The target is an arrestin C-terminal-like domain-containing protein from Rotaria sp. Silwood1: MIHLGTNETLYLTVFPRVNLLNNPQCLISSVFGNHNRKDVTLKGNIYKLGYVPGEMITGILEIENPRKILLKQVYLSLIQHYRIECNTGKETIIQTILPTIVNTKQEHITEKFSIAIPLTYLAPSYEFHGGFQHMANVHVNYILEFDVKAEGMFTNFDVNIPITLATESDTNLNEYKLNHPTNWLPNSISYHPETITPAE

The starting design is an 80-residue minibinder: MSYHLVLLWHPKHPGQLRFVAVPADATEDEIRRVAARAARHHWGETDPDAVLVVVDDDPIDDLDDLVIEDAVIDLDRDRR

Modelled complex:
């Protein structure tokens, strides 16, 4: 809240700044995997674990299906998980079906996967303690989920990959401009990497 | 000048987490007034009990620790 003079108030809706450079372990490729009791295995690697809105999550997956059971489809979803005091829940941010894995009994599948994080107002991965009585815990985090649907009983399974959603990944001015019009920032005209990231 | 980050959460719009920054010396009544105005702006919500308001204990001394999402000019009058 900023007072602009008599009887005028500027209210700013904001996000906490989350820079992936402050958590470089989420910029490294990672492996994931799970299986069901019918020997269907989904495994692979993801290019990185940290992203900003508008980025494409990509990687490579491999499915083993030695018993040739019917794989109906695989859903790929980005899911927000939250705890806000005693309120917990999850929200599906985006979901897609892997288009090459539909009603197949193929023994071996190796595919690239991708899902685009929407360019929308998404809260970053963030946690804090607070509340008016200083007893509240708040957590916001994200999960990339593969949900494998197969024929038979008790054959469905998932693979869950923790994702860090950030406001920026480096000193990239494009991410800054997507979140705020430059005419609202005092120094927006003179921005370049050294100005935004003094340690750089 | 120091600020506090304030989370607004509406149970009928659970994925739409919103934040405002308030002066660090703001009272609970002042924070709730700012939250009510932001809830009206974002969701059209007029019931102050419909929105959960959680202030972050850790002060922010540098506005560079915030990313501005939207700017709303609000006149301190209830008529326009």
């Amino acid at each position: 809240m900023i007072h602009l003079g008599t009887n005028e108030t500027l209210y700013l809706t904001v996000f906490p700044r989350v820079n992936l450079l402050n958590n470089p372990q989420c910029l490294i490729s990672s492996v994931f995997g799970n299986h069901n009791r019918k020997d269907v295995t989904l495994k692979g690697n993801i290019y990185k674990l940290g992203y900003v809105p508008g980025e494409m999550i990509t990687g490579i997956l491999e499915i083993e299906n030695p018993r040739k059971i019917l794989l109906k489809q695989v859903y790929l979803s980005l899911i927000q998980h939250y705890r806000i005091e005693c309120n917990t829940g999850k929200e599906t941010i985006i979901q897609t079906i892997l288009p090459t894995i539909v009603n197949t009994k193929q023994e071996h599948i190796t595919e690239k996967f991708s899902i685009a994080i929407p360019l929308t107002y998404l809260a970053p991965s963030y946690e804090f303690h607070g509340g008016f009585q200083h007893m509240a815990n708040v957590h916001v985090n994200y999960i990339l989920e593969f949900d494998v649907k197969a024929e038979g009983m008790f054959t469905n399974f998932d693979v869950n990959i923790p994702i860090t959603l950030a406001t920026e990944s480096d000193t990239n001015l494009n991410e800054y401009k997507l979140n705020h019009p430059t005419n609202w920032l005092p120094n927006s005209i003179s921005y370049h990497p050294e100005t935004i990231t003094p340690a750089e | 000048m120091s600020y506090h980050l304030v989370l607004l959460w509406h149970p009928k719009h659970p994925g739409q987490l919103r934040f405002v920054a308030v002066p660090a010396d703001a009272t609970e009544d002042e924070i709730r007034r700012v939250a009510a105005r932001a809830a009206r702006h974002h969701w059209g919500e007029t019931d102050p009990d419909a929105v959960l308001v959680v202030v972050d204990d850790d002060p922010i001394d540098d506005l560079d620790d915030l990313v501005i999402e939207d700017a709303v000019i609000d006149l301190d009058r209830d008529r326009r």

The binder's fourth strand pairs with the target backbone along Asn7 to Arg17, while its other strands and helix meet a surface including Ile84, Tyr126, Phe128 and Phe132. Substitutions are always in the binder, and three-letter names denote target residues unless marked otherwise. All structures and binding outcomes here come from computation, not measurement.

## Mutant 1

Problem: Asparate 64 hydrogen-bonds through its backbone to Arg17, and glutamate 69 lies against Phe15 and Tyr121. What follows from aspartate 64 to asparagine with glutamate 69 to leucine?

Solution: The predicted effect is positive, and this becomes the parent sequence. Both positions keep their contacts, and leucine adds packing with Thr13 and Val14. A nonpolar side chain plausibly suits this patch, though either substitution could be responsible.

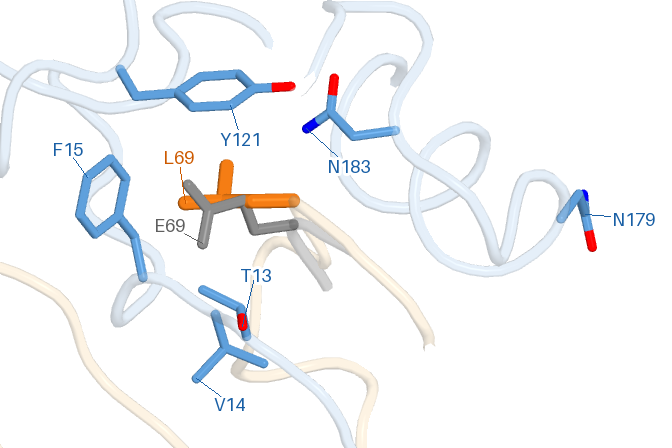
Glutamate 69 (old, gray) to leucine (new, orange), with target Thr13, Val14, Phe15 and Tyr121 (blue). Dashes in these pictures mark polar contacts in a single prediction; the text counts only contacts that most of the models share.

## Mutant 2

Problem: Glutamate 28 touches Phe132, and valine 67 touches Arg17 and Thr167. Does glutamate 28 to isoleucine with valine 67 to glutamate help?

Solution: The calculation disfavors it. Glutamate 67 forms a salt bridge with Arg17, but binder positions 28 and 55 both lose Phe132, which may outweigh the new charge pair.

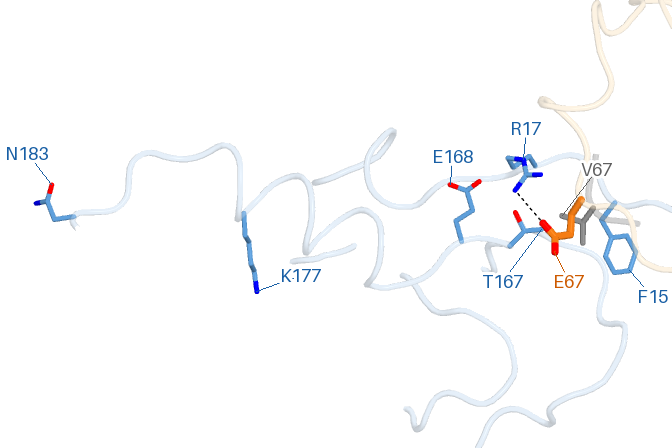
Valine 67 to glutamate, with target Phe15, Arg17 and Thr167.

## Mutant 3

Problem: Leucine 5 meets Pro16 and Tyr126, aspartate 65 pairs with the Arg17 backbone, and leucine 69 covers Thr13 to Phe15 and Tyr121. What of leucine 5 to proline, aspartate 65 to alanine and leucine 69 to histidine?

Solution: This is a poorer predicted binder. Positions 65 and 69 keep their partners, but proline only grazes Tyr126. Lacking an amide hydrogen, it may also weaken its strand.

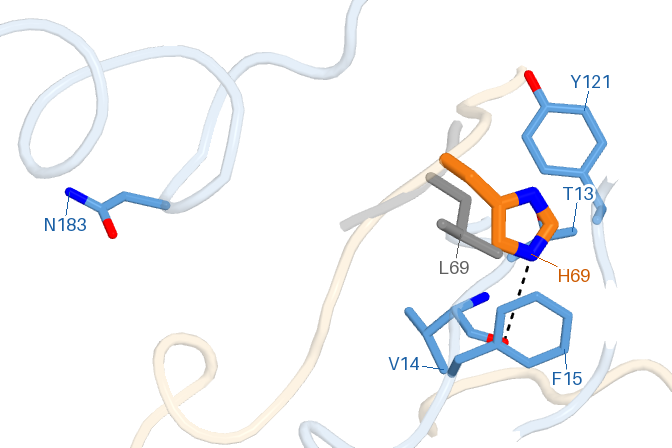
Leucine 69 to histidine, with target Thr13, Val14, Phe15 and Tyr121.

## Mutant 4

Problem: Leucine 7 contacts Ile84, Phe128 and Val138, aspartate 65 contacts Arg17, and leucine 66 contacts Val14. How do leucine 7 to phenylalanine, aspartate 65 to glutamate and leucine 66 to phenylalanine fare?

Solution: The predicted effect is strongly negative. All three keep their partners, while packing on Glu85 and Glu91 is lost elsewhere. The rings may be too bulky, but the contacts hardly explain so large a drop.

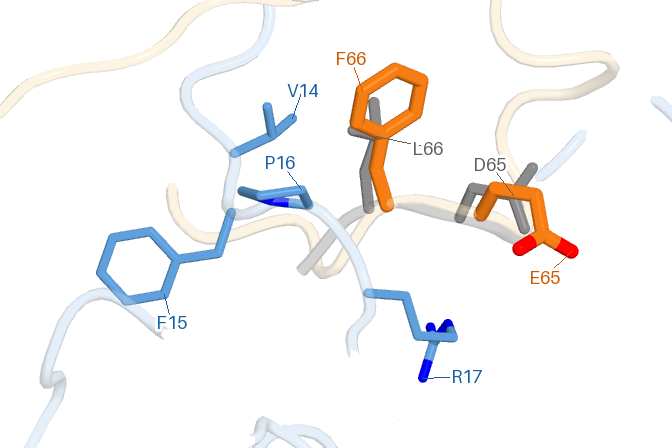
Leucine 66 to phenylalanine and aspartate 65 to glutamate, with target Val14 to Arg17.

## Mutant 5

Problem: Tyrosine 3 touches Ile2, aspartate 56 hydrogen-bonds to Tyr126 and rests on Phe128, and proline 59 has no lasting target partner. What about tyrosine 3 to leucine, aspartate 56 to asparagine and proline 59 to valine?

Solution: The calculation favors this mutant, now the parent sequence. These positions' contacts are unchanged, while binder Met1 gains Ile2 and binder Glu30 gains target Met1. The contacts give no clear cause.

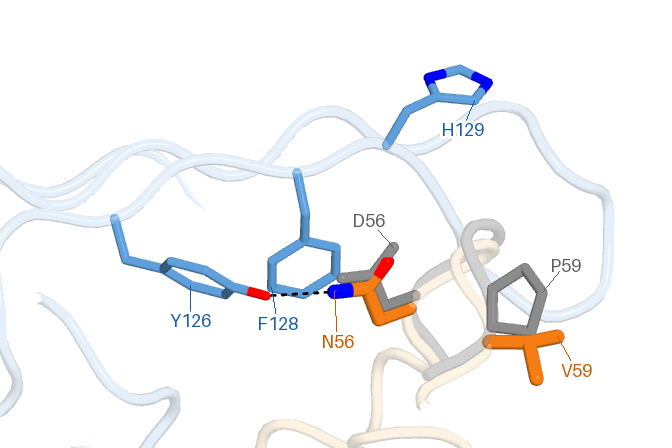
Aspartate 56 to asparagine and proline 59 to valine, with target Tyr126, Phe128 and His129.

## Mutant 6

Problem: Leucine 7 meets Ile84, Phe128 and Val138, proline 14 meets Tyr82 and Glu91, and phenylalanine 19 covers Val14 to Pro16 and Tyr126. What do leucine 7 to isoleucine, proline 14 to arginine and phenylalanine 19 to tryptophan do?

Solution: They give a much poorer predicted binder. The pose moves, leaving them only Val138, Tyr82 and Val14, respectively, and position 19 loses its backbone hydrogen bond. This face probably depends on close shape matching.

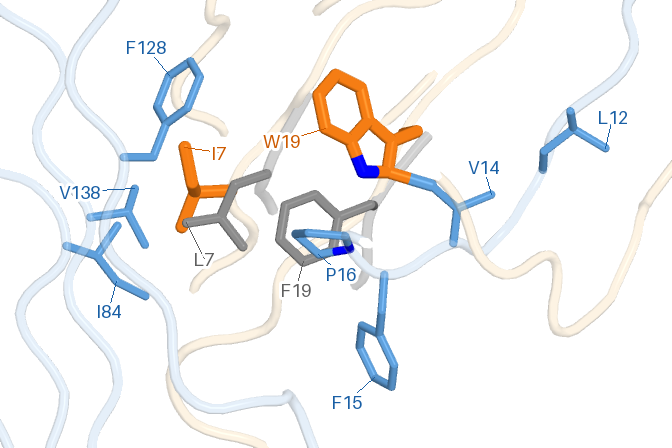
Phenylalanine 19 to tryptophan and leucine 7 to isoleucine, with target Val14, Pro16, Ile84, Phe128 and Val138.

## Mutant 7

Problem: Proline 23 touches target Met1, and asparagine 56 engages Tyr126 and Phe128. Where do proline 23 to valine and asparagine 56 to tyrosine lead?

Solution: The pair is heavily disfavored by the calculation. Valine gains a backbone bond to Met1 and tyrosine reaches Gly130, but the Tyr126 hydrogen bond disappears. Binder Leu5 and Leu7 also lose packing, perhaps displaced by the ring.

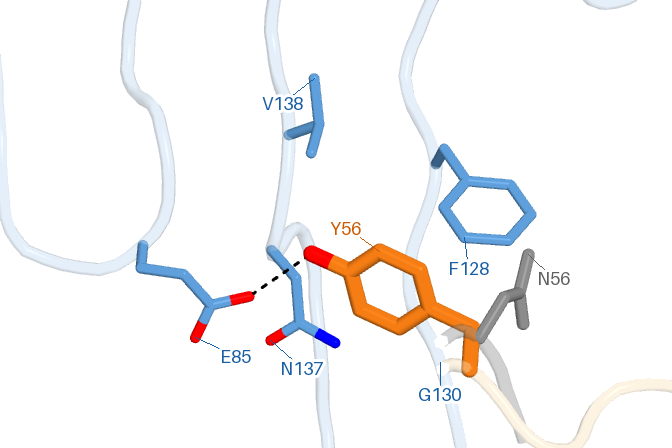
Asparagine 56 to tyrosine, the old binder overlaid on the new pose, with target Phe128 and Gly130.

## Mutant 8

Problem: Leucine 69 covers Thr13 to Phe15 and Tyr121, and valine 72 pairs with the Tyr11 backbone. Is leucine 69 to arginine with valine 72 to isoleucine useful?

Solution: Its predicted effect is negative. Isoleucine adds packing on Tyr11, but arginine stops packing on Thr13. A charge may suit this largely nonpolar patch less well.

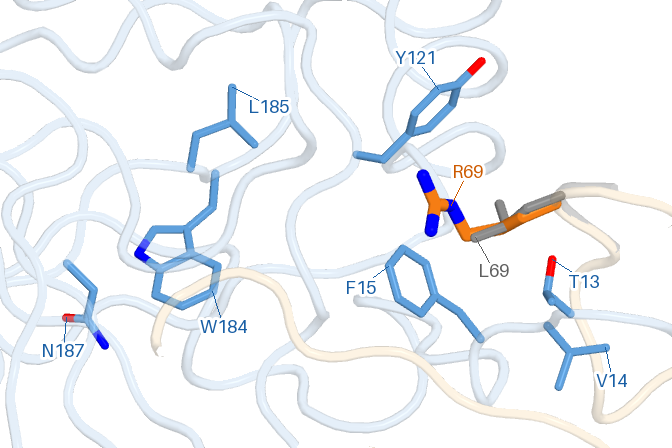
Leucine 69 to arginine, with target Thr13, Val14, Phe15 and Tyr121.

## Mutant 9

Problem: Glutamate 28 and valine 55 touch Phe132, and leucine 66 touches Val14. What comes of glutamate 28 to aspartate, valine 55 to threonine and leucine 66 to asparagine?

Solution: A far poorer predicted binder results. All three of these contacts vanish and the binder shifts. Shorter or more polar side chains likely cover these hydrophobic residues badly.

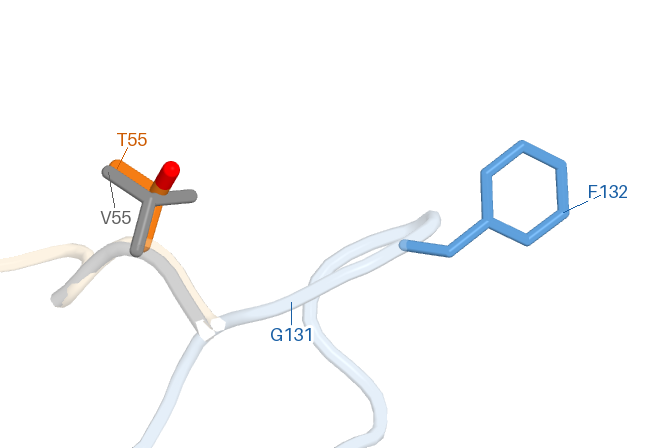
Valine 55 to threonine, with target Gly131 and Phe132.

## Mutant 10

Problem: Tryptophan 9 spans Tyr82, Ile84 and Asn87, leucine 69 covers the Phe15 patch, and valine 72 pairs with Tyr11. How about tryptophan 9 to valine, leucine 69 to arginine and valine 72 to tryptophan?

Solution: The calculation disfavors them. Tryptophan 72 lies against Tyr11 and His192, but valine misses Asn87 and arginine loses packing on Thr13 and Val14. The gains apparently fail to compensate.

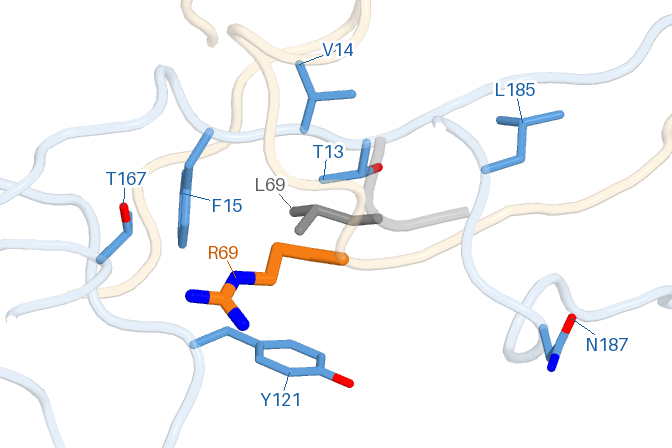
Leucine 69 to arginine, with target Thr13, Phe15 and Tyr121.

## Mutant 11

Problem: Leucine 69 sits on the Phe15 patch, and aspartate 70 pairs with the Thr13 backbone. What happens with leucine 69 to alanine and aspartate 70 to glutamine?

Solution: The predicted effect is negative. Alanine keeps leucine's partners and glutamine adds Tyr121, but a methyl group presumably buries less surface.

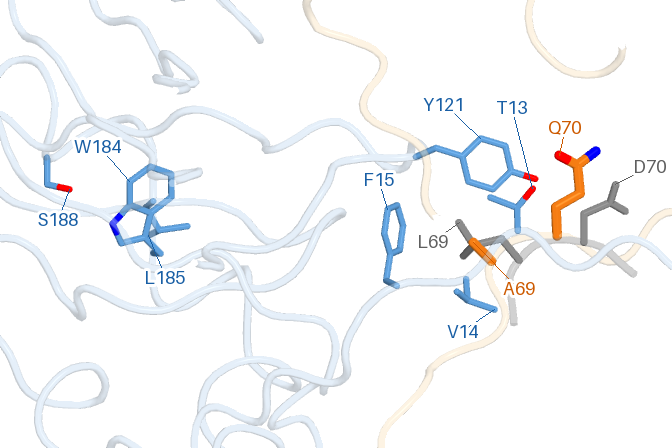
Leucine 69 to alanine and aspartate 70 to glutamine, with target Thr13, Phe15 and Tyr121.

## Mutant 12

Problem: Leucine 17 meets Ala123 and Val140, arginine 18 brushes Tyr121, and isoleucine 68 rests on Leu12. Do leucine 17 to valine, arginine 18 to tyrosine and isoleucine 68 to valine matter?

Solution: The predicted effect is roughly neutral, and the parent sequence stays. Valine 17 loses Val140 and valine 68 only skims Leu12, losses that tyrosine may offset by touching Thr13.

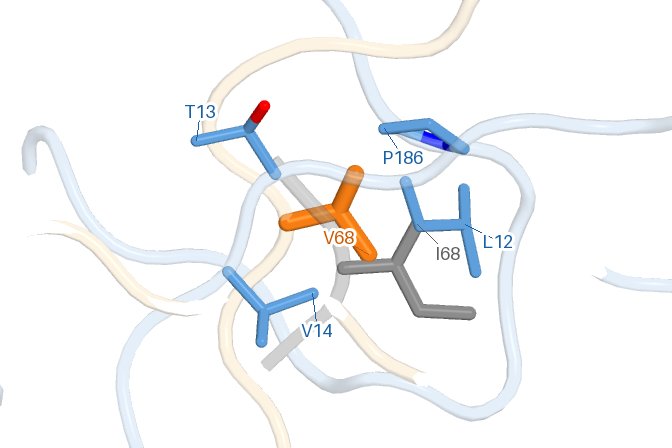
Isoleucine 68 to valine, with target Leu12, Thr13 and Val14.

## Mutant 13

Problem: Glycine 15, in a loop, grazes Gln80 and Glu91, and arginine 37, in the helix, lies on Tyr11. What of glycine 15 to alanine with arginine 37 to glycine?

Solution: The calculation strongly disfavors it and finds no reliable pose, so contacts cannot explain why. The loop may need glycine's flexibility, or the new glycine may destabilize the helix.

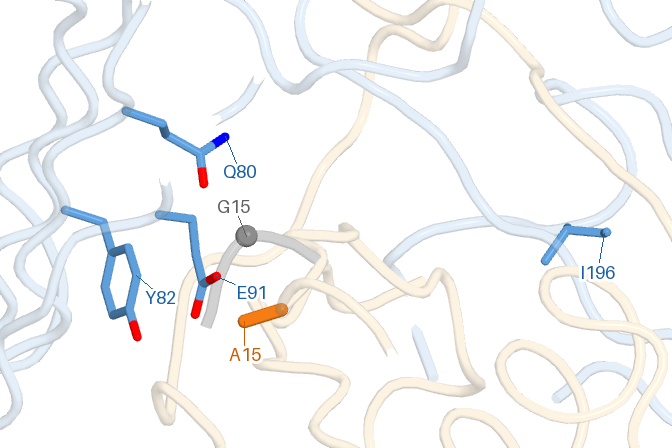
Glycine 15 to alanine, with target Gln80, Tyr82 and Glu91.

## Mutant 14

Problem: Isoleucine 68 touches Leu12, and leucine 69 the Phe15 patch. How does isoleucine 68 to valine combine with leucine 69 to arginine?

Solution: The result is a poorer predicted binder. Valine makes only glancing contacts, while arginine keeps leucine's partners. Since valine 68 also appears in a neutral mutant, arginine is the likelier cause.

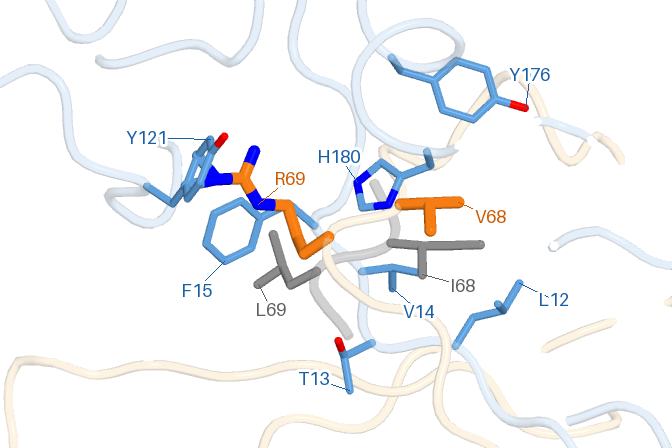
Leucine 69 to arginine and isoleucine 68 to valine, with target Leu12 to Phe15 and Tyr121.

## Mutant 15

Problem: Glutamate 28 meets Phe132, isoleucine 68 meets Leu12, and leucine 69 the Phe15 patch. What follows glutamate 28 to arginine, isoleucine 68 to valine and leucine 69 to phenylalanine?

Solution: Their predicted effect is negative. In a shifted pose, phenylalanine holds the patch and valine moves to Val14. Arginine scarcely reaches Phe132 and binder Ile31 leaves it, so uncovering that ring may be the cost.

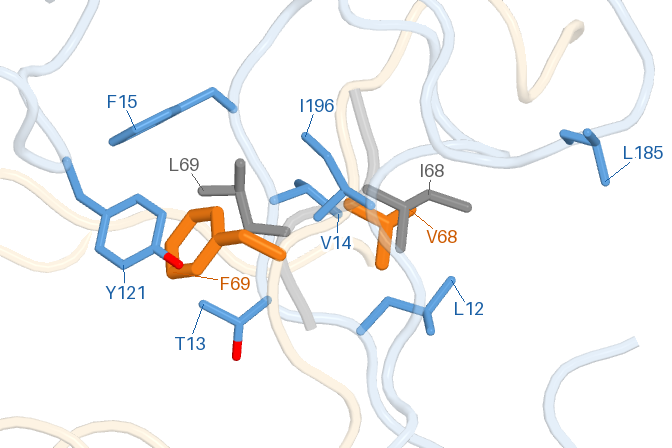
Leucine 69 to phenylalanine and isoleucine 68 to valine, with target Leu12 to Phe15 and Tyr121.

## Mutant 16

Problem: Aspartates 65 and 70 pair with the Arg17 and Thr13 backbones, and leucine 69 covers the Phe15 patch. Do aspartate 65 to glutamine, leucine 69 to asparagine and aspartate 70 to alanine help?

Solution: They are disfavored by the calculation. All three keep their partners, though polar asparagine may match the aromatic rings less well than leucine.

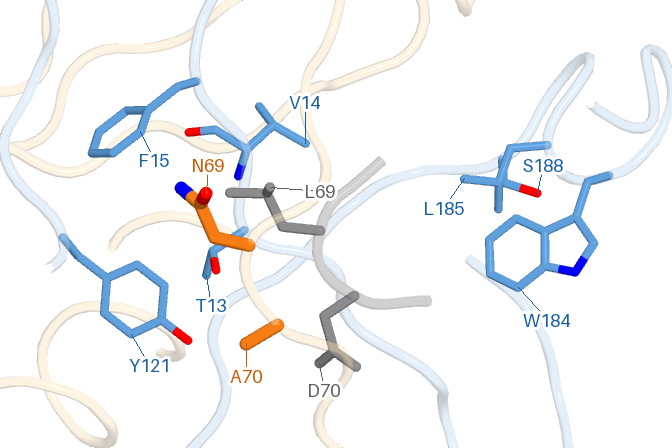
Leucine 69 to asparagine and aspartate 70 to alanine, with target Thr13, Phe15 and Tyr121.

## What the target wants

The best predicted binder is mutant 5, with binder Leu3, Asn56, Val59, Asn64 and Leu69 carried forward: MSLHLVLLWHPKHPGQLRFVAVPADATEDEIRRVAARAARHHWGETDPDAVLVVVNDDVIDDLNDLVILDAVIDLDRDRR

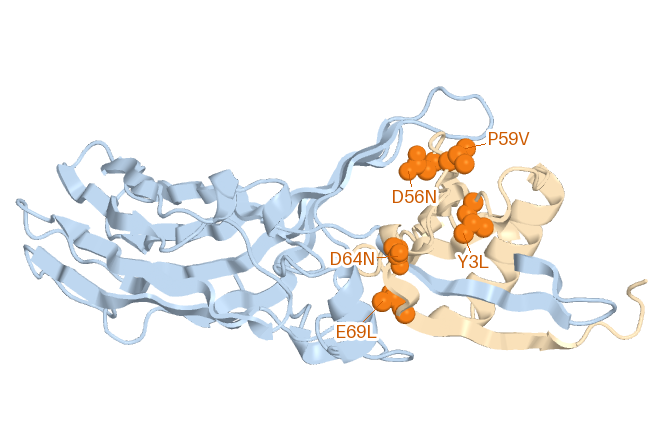
The whole complex, target pale blue and binder pale orange, with substituted side chains as orange spheres.

The predictions favor a binder strand paired along Asn7 to Arg17, with aliphatic side chains at binder positions 66 to 69, including leucine against Phe15 and Tyr121. They favor keeping hydrophobic binder Leu5, Leu7, Trp9 and Phe19, a compact hydrogen-bonding residue at 56 facing Tyr126, and binder Glu28, Ile31 and Val55 around Phe132.

Because substitutions always come in groups, each preference is an inference. With that caution, the predictions argue against proline at binder position 5, larger rings at 7, 19, 56 or 66, polar residues at 55 or 66, charge at 69, and replacing binder Gly15 and Arg37 together.